A phenylalanine juts from a strand of the target, a DUF5753 domain-containing protein from Saccharopolyspora, and the starting 71-residue minibinder gathers around it. Structures and binding effects throughout come from computation, not measurement.

Target sequence: MALETRASEITDVSLGLVPGLLQTPEYARAVIGTGNDAEWLLSTRLARQALLTRPDGPSVRFLVDEFALRRVIGGNTATRHQLEHLNRVQENPRVRIQVVPRDAGVHAGLDGAFVVLEFPAREPHVYVEARRVGLFLTRPQDVEPFISGVEDIDSKALCEQSSAKLIRRICEELGEV

Starting binder: MEIKYLGEYEGEVDEDKYIARFYRENGIDYAIVRVKRSGIEYTVYIIVEVDEDNWVEIVKEYVKLFLFFLL

A model of the two together, with the target as the first chain:
Amino acid sequence: MALETRASEITDVSLGLVPGLLQTPEYARAVIGTGNDAEWLLSTRLARQALLTRPDGPSVRFLVDEFALRRVIGGNTATRHQLEHLNRVQENPRVRIQVVPRDAGVHAGLDGAFVVLEFPAREPHVYVEARRVGLFLTRPQDVEPFISGVEDIDSKALCEQSSAKLIRRICEELGEV
Amino acid sequence: MEIKYLGEYEGEVDEDKYIARFYRENGIDYAIVRVKRSGIEYTVYIIVEVDEDNWVEIVKEYVKLFLFFLL
């Protein structure tokens, strides 16, 4: 059984792109590109999104920087469809999306994207990825700075309802272009 | 301070092969794992505070998680 399916809660801190678990096929294709394995990578990314709908899956909170939502990926139409999808997926009670607005200033997510996995009966784990390197941290002293980072980001993020309103506004602005 | 080599294991998740090497340094257990997917080699560092029992199974779970998050 994979660790992500045994977690009770996952916090995903994203900076530059819409989180992969929330990407539409159009958006994901634009991110992955046209390399030799592009169709396989796309299929794999879309298949793992089932984590969000499984009856025994974790709650997942996405802390997303506003500029990730404003970056045009795959053209305005694909980006607008992506933003509309974010608001639809929030109807799932296990999915929470909070946006850190562009005028919030410095927040801990600017140091880089990361994932926190929380479990019912064990200590939280942290995952960080850069290029071809992954890092898992499980020791409390290594995890604590990331937990503090989530608290900082959350203190500056919009609530879910305000985040949904901002997402709609950005989507409308892209339609006016 | 002394680095203690704990062992090595070659494994596989689906079609993706990996080689894990286990160490203990100053009370820290860790693994350095080379994972191959589609001809590309990745390095995964796993830093834990666990007894070395089940290291092979523990590493496999982290490799699965890495491959889940990998773009």
């Amino acid at each position: 059984m994979a660790l992500e399916t045994r977690a009770s809660e996952i916090t995903d801190v994203s900076l530059g792109l819409v989180p992969g678990l929330l990407q539409t096929p159009e958006y994901a294709r634009a991110v992955i590109g046209t390399g030799n394995d592009a169709e396989w990578l796309l299929s794999t990314r879309l298949a793992r999104q089932a984590l969000l709908t499984r009856p025994d899956g974790p709650s997942v909170r996405f802390l997303v920087d506003e500029f990730a939502l404003r970056r045009v990926i795959g053209g305005n139409t694909a980006t607008r469809h992506q933003l509309e999808h974010l608001n639809r997926v929030q109807e799932n009670p296990r999915v929470r999306i909070q946006v850190v607005p562009r005028d919030a200033g410095v927040h801990a997510g600017l140091d880089g994207a990361f994932v926190v996995l929380e479990f019912p009966a064990r200590e939280p784990h942290v995952y960080v990825e850069a290029r071809r390197v992954g890092l898992f941290l499980t020791r409390p002293q290594d995890v604590e700075p990331f937990i503090s980072g989530v608290e900082d980001i959350d203190s500056k993020a919009l609530c879910e309802q305000s985040s949904a309103k901002l997402i709609r506004r950005i989507c409308e602005e892209l339609g006016e272009v | 301070m002394e680095i203690k080599y704990l062992g090595e294991y070659e494994g596989e998740v689906d079609e993706d092969k990996y080689i894990a090497r286990f160490y203990r340094e100053n009370g820290i257990d860790y693994a350095i794992v080379r994972v191959k997917r589609s001809g590309i080699e990745y390095t995964v560092y796993i830093i834990v505070e666990v007894d070395e029992d089940n290291w092979v199974e523990i590493v496999k779970e982290y490799v699965k998680l890495f491959l889940f998050f990998l773009l």

That phenylalanine is Phe136. The binder's fourth strand pairs with the target's strand from Arg132 to Thr138, while its helix lies across Phe136 and the neighboring side chains. Each step makes substitutions in the parent sequence, the best design so far, and is compared with it.

## Step 1: T43D/E49Q

Is predicted binding lost with T43D/E49Q?

Result: Yes, it declines, and the parent sequence stays. Binder Asp43 keeps the backbone hydrogen bonds that Thr43 makes with target Arg132 and Gly134, but aspartate generally suits a strand less well. In the following loop, Glu49 lies against target Arg139, whereas Gln49 only grazes target Thr138. Either a less stable strand or the lost charge could be responsible.

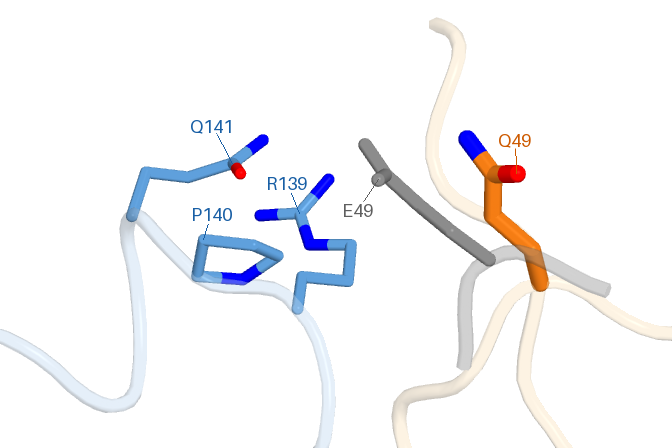
E49Q near target Arg139, Pro140 and Gln141, with the old side chain gray, the new one orange and target residues blue. Each close-up shows one of several predicted models, with close polar atoms joined by dashes; only those that persist from model to model count as bonds in the text.

## Step 2: I40V/L71F

Is it true that the I40V/L71F variant is predicted to bind more poorly than its parent?

Result: No, binding is comparable, and neither substitution is kept. Binder Val40 rests on target Arg132 as isoleucine does. At the binder's tip, Leu71 only brushes the target, while Phe71 makes a backbone hydrogen bond to target Arg45. The two effects may be small or may cancel.

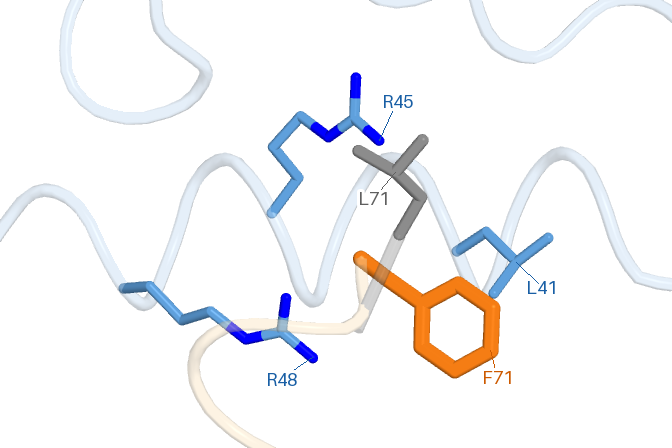
L71F beside target Leu41, Arg45 and Arg48.

## Step 3: Y42Q/F68Q

After Y42Q/F68Q, does modelled binding go down?

Result: Yes, steeply, so the parent sequence stands. Binder Tyr42 lies against target Arg132, and Phe68, on the helix, sits among target Glu4, Arg48 and Leu51. With glutamines in their place, no reliable bound arrangement emerges. Losing broad aromatic surfaces is a plausible cause, but this step cannot say which ring matters more.

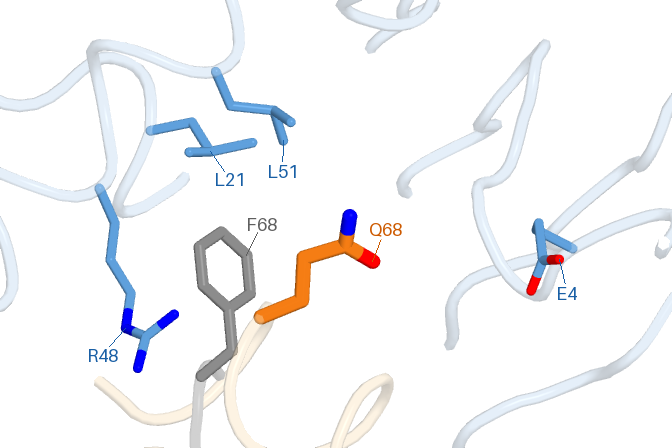
F68Q with target Glu4, Leu21, Arg48 and Leu51.

## Step 4: S38L/L70K

Should S38L/L70K be considered a predicted gain-of-binding variant?

Result: Yes, it gains binding and becomes the parent sequence. Binder Ser38 hardly reaches the target from its loop, but Leu38 settles against Asp37, Trp40 and Leu41 on a target helix. Binder Leu70 offers a backbone hydrogen bond to target Arg48; Lys70 instead forms a salt bridge with target Glu129 and a hydrogen bond to the backbone of target Arg131.

Elsewhere, binder Glu61 pairs with target Arg6, and binder Leu71 meets target Thr44. Both the nonpolar cover and the charge pairing could contribute.

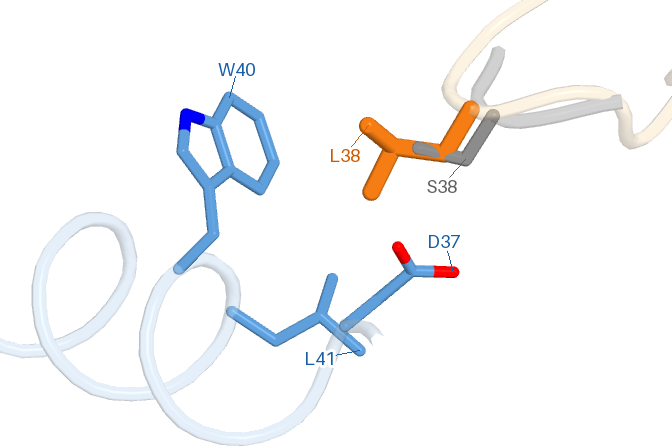
S38L against target Asp37, Trp40 and Leu41.

## Step 5: L38S/I40E

Does L38S/I40E cost predicted binding?

Result: Yes, binding falls, and the variant is set aside. Back at serine, binder position 38 loses its hold on target Asp37, Trp40 and Leu41. Binder Glu40 trades isoleucine's packing on target Arg132 for a salt bridge, and binder Leu71 now touches target Trp40. An exposed charge pair competes with water, so it may not repay the lost nonpolar contact.

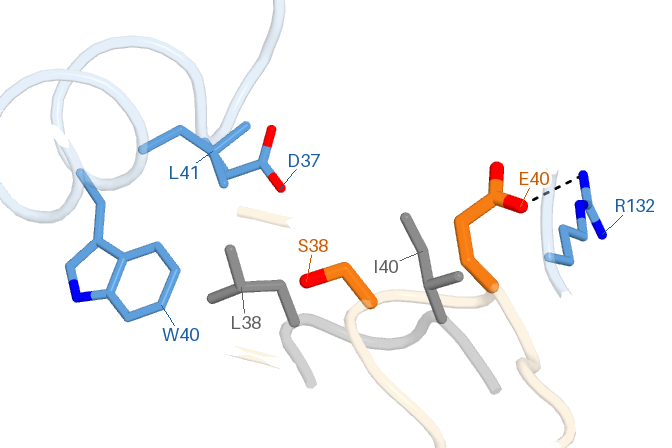
L38S/I40E with target Asp37, Trp40, Leu41 and Arg132.

## Step 6: L71F

Is the L71F variant expected to bind more poorly than its parent?

Result: No, it binds more strongly in the model, and Phe71 is carried forward. In this parent, binder Leu71 touches target Leu41, Thr44, Arg45 and Arg48. Phe71 concentrates on Leu41 and keeps the backbone hydrogen bond to Arg45, while binder Phe69 gains contact with target Leu117.

The ring may seat the end of the helix better. The same substitution brings no net gain in step 2, where it accompanies I40V and lacks Leu38 and Lys70, so context seems to matter.

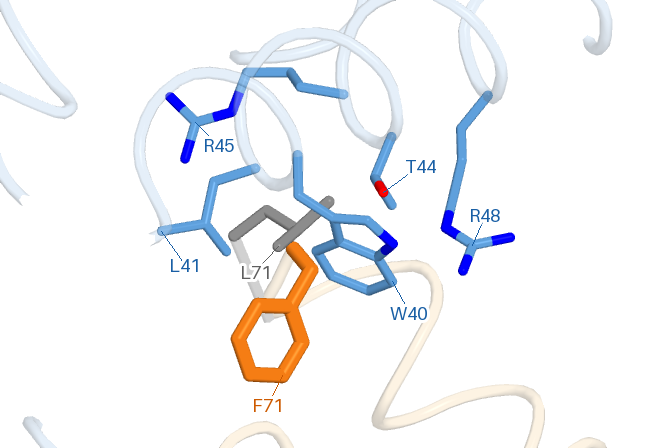
L71F among target Trp40, Leu41, Thr44, Arg45 and Arg48.

## Step 7: E61I/K70Q

Does computed binding drop after E61I/K70Q?

Result: Yes, it drops, leaving the parent sequence unchanged. Binder Ile61 keeps glutamate's contact with target Leu3 and adds target Ala2, but cannot pair with target Arg6. Binder Gln70 preserves the hydrogen bond to the backbone of target Arg131 yet loses the salt bridge to target Glu129. The loss of either charge, or both, may outweigh the extra packing.

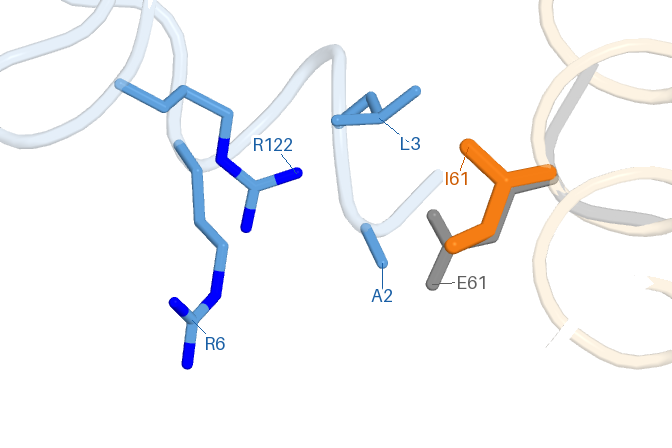
E61I near target Ala2, Leu3, Arg6 and Arg122.

## Step 8: I28V

Does I28V count as a predicted gain in binding?

Result: No, it is neutral, and Ile28 stays. From the binder's third strand, both isoleucine and valine touch target Arg139. Both are branched residues suited to strands, and the extra carbon apparently adds little.

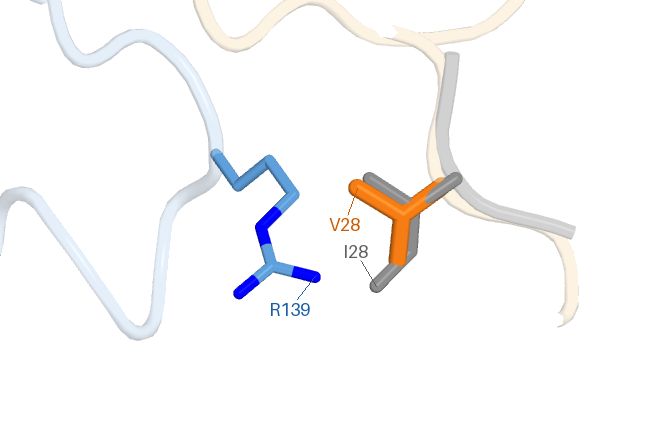
I28V beside target Arg139.

## Step 9: E15G/V59I

Is modelled binding lost with E15G/V59I?

Result: No, it is gained, and both substitutions join the parent sequence. Neither binder position 15, in a loop, nor position 59, in the helix, makes lasting contact with the target before or after. The contacts do not explain this gain; an effect on the binder's own fold is one possibility.

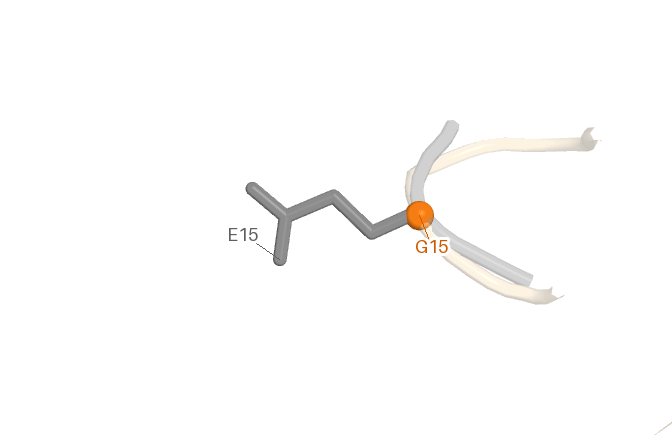
E15G, with no target residue near enough to be drawn.

## Step 10: F66M

Is it true that F66M weakens predicted binding?

Result: Yes, it does, and Phe66 is retained. This binder helix residue lies against target Tyr127, Gly134 and Phe136. Methionine reaches both aromatic residues but loses Gly134. Glycine has no side chain, so it leaves a space that a flat ring probably covers better than a flexible chain.

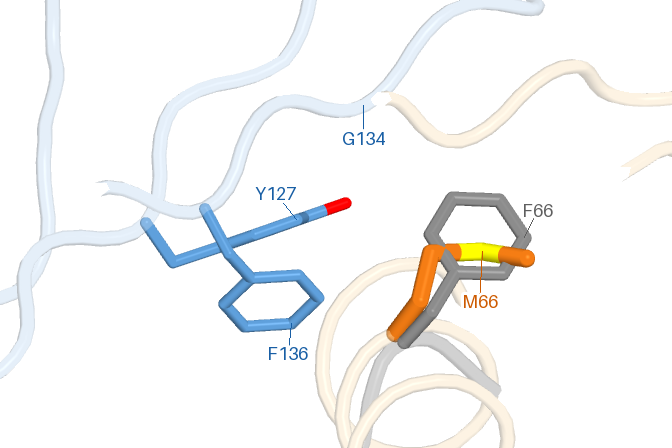
F66M with target Tyr127, Gly134 and Phe136.

## Step 11: K70I/F71E

With K70I/F71E, does predicted binding go down?

Result: Yes, it goes down, and neither substitution is adopted. Binder Ile70 touches target Glu129 but offers neither lysine's salt bridge nor its hydrogen bond to target Arg131. Binder Glu71 keeps the backbone bond to target Arg45 while shifting from target Leu41 to Thr44 and Arg48, with no salt bridge appearing. Each position seems to lose a well-matched partner.

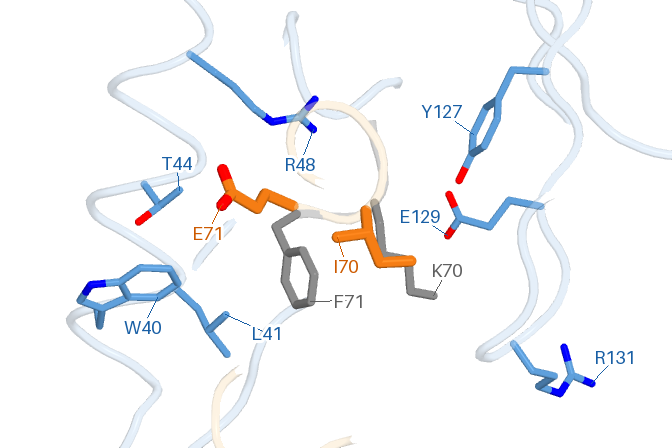
K70I/F71E near target Leu41, Thr44, Arg48, Glu129 and Arg131.

## Step 12: R37Y/F71L

Should R37Y/F71L be classed as a gain-of-binding variant in the model?

Result: No, it loses binding, so the parent sequence holds. Binder Arg37 lies on target Trp40, a favorable kind of pairing between a cation and a ring, whereas Tyr37 touches target Leu41 instead. Binder Leu71 leaves Leu41 for target Thr44, Arg45 and Arg48. Binder Lys70 also presses against target Glu129 and loses its bond to target Arg131. Step 6 suggests that giving up Phe71 contributes, but the share due to Tyr37 is unknown.

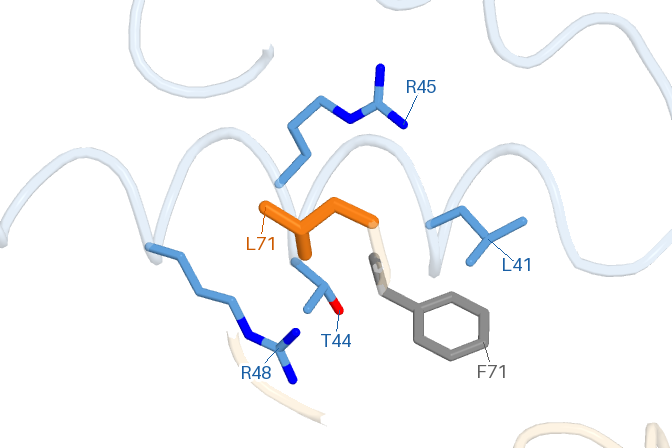
F71L beside target Leu41, Thr44, Arg45 and Arg48.

## Step 13: L38E/L65Y

Is binding predicted to be lost with L38E/L65Y?

Result: Yes, it falls sharply, and the variant is dropped. Binder Glu38 replaces leucine's packing with a negative charge close to target Asp37. On the binder's helix, Leu65 fits among target Leu3, Glu4, Leu117 and Phe136. Tyr65 keeps the last two and hydrogen-bonds to the backbone of target Thr5, while binder Glu61 loses its salt bridge to target Arg6. Repulsion and an oversized side chain are both plausible causes.

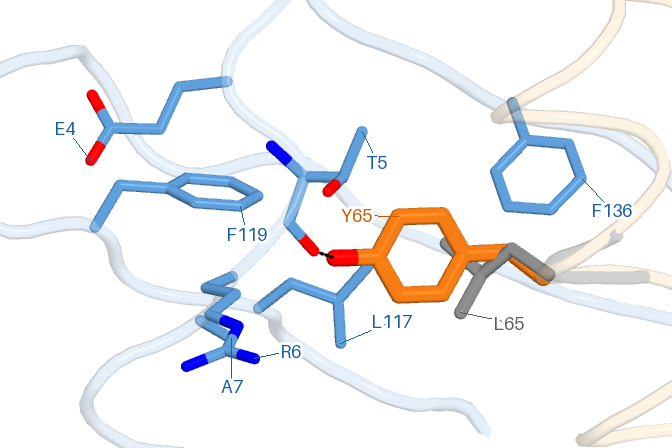
L65Y near target Glu4, Thr5, Arg6, Leu117 and Phe136.

## Step 14: F68H

Does the F68H variant bind more poorly than its parent in the predictions?

Result: Yes, far more poorly, and Phe68 remains. Binder His68 still touches target Glu4 and Arg48 and even adds a hydrogen bond to Glu4, but it loses target Leu51. Binder Tyr62 also loses target Thr138, and binder Leu65 loses target Leu117. This lone substitution suggests that a large nonpolar ring here helps seat the whole helix.

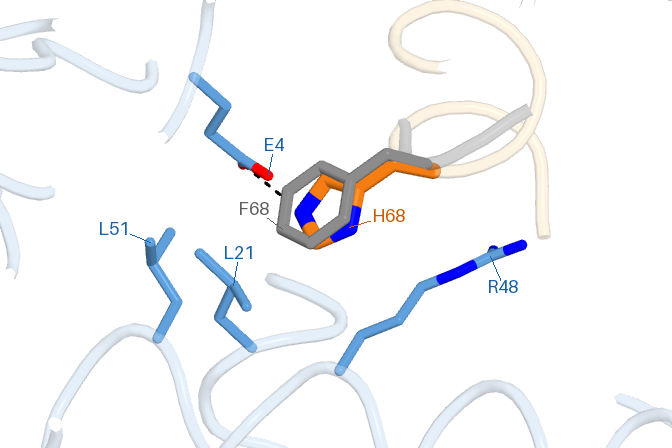
F68H with target Glu4, Leu21, Arg48 and Leu51.

## Step 15: F68N/F69Y

After F68N/F69Y, does expected binding decrease?

Result: Yes, by a wide margin, and the parent sequence is kept. Binder Asn68 touches only target Arg48. Binder Phe69 lies on target Val115, Leu117 and Tyr127; Tyr69 gives up Leu117 and hydrogen-bonds to target Glu4 and Arg48. Binder Tyr62 again loses target Thr138. The decline fits the other polar replacements of Phe68, so the tyrosine's own effect is unresolved.

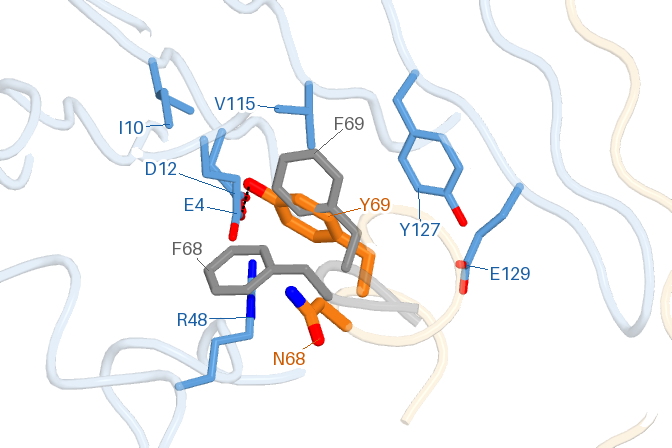
F68N/F69Y near target Glu4, Arg48, Val115 and Tyr127.

## What the target wants

The best design carries E15G/S38L/V59I/L70K/L71F. It is predicted to bind far better than the starting binder, with a confidently modelled interface.

Final binder: MEIKYLGEYEGEVDGDKYIARFYRENGIDYAIVRVKRLGIEYTVYIIVEVDEDNWVEIIKEYVKLFLFFKF

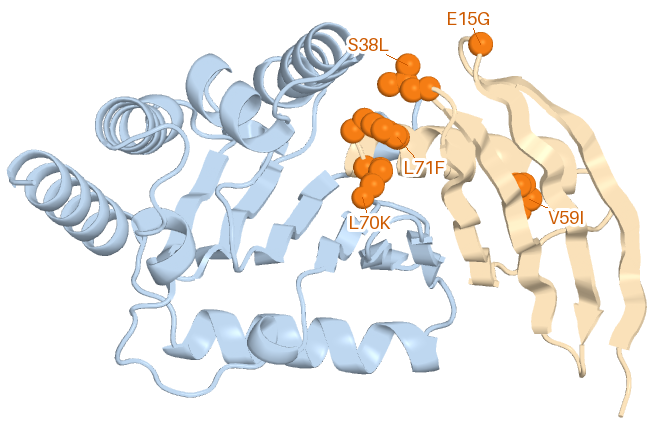
The final complex, with the target pale blue, the binder pale orange and the side chains that differ from the start as orange spheres.

The predictions favor a binder that pairs its backbone at positions 43, 45 and 47 with the target's strand and lays a largely nonpolar helix face around target Phe136. Single substitutions support phenylalanine at binder position 68, against target Leu51 and Arg48; at 66, over target Gly134; and at 71, on target Leu41. Binder Tyr62, Leu65 and Phe69 complete the helix face, although none is tested alone.

At the edges, paired substitutions point to leucine at binder position 38, against target Trp40 and Leu41, and lysine at 70, facing target Glu129. They also favor keeping binder Arg37 on target Trp40 and binder Glu61 near target Arg6. Binder position 28 accepts isoleucine or valine.

Above all, the predictions argue against polar residues at binder position 68. Less directly, they disfavor a negative charge beside target Asp37, a bulkier residue at binder position 65, and giving up nonpolar packing for a new hydrogen bond or exposed salt bridge.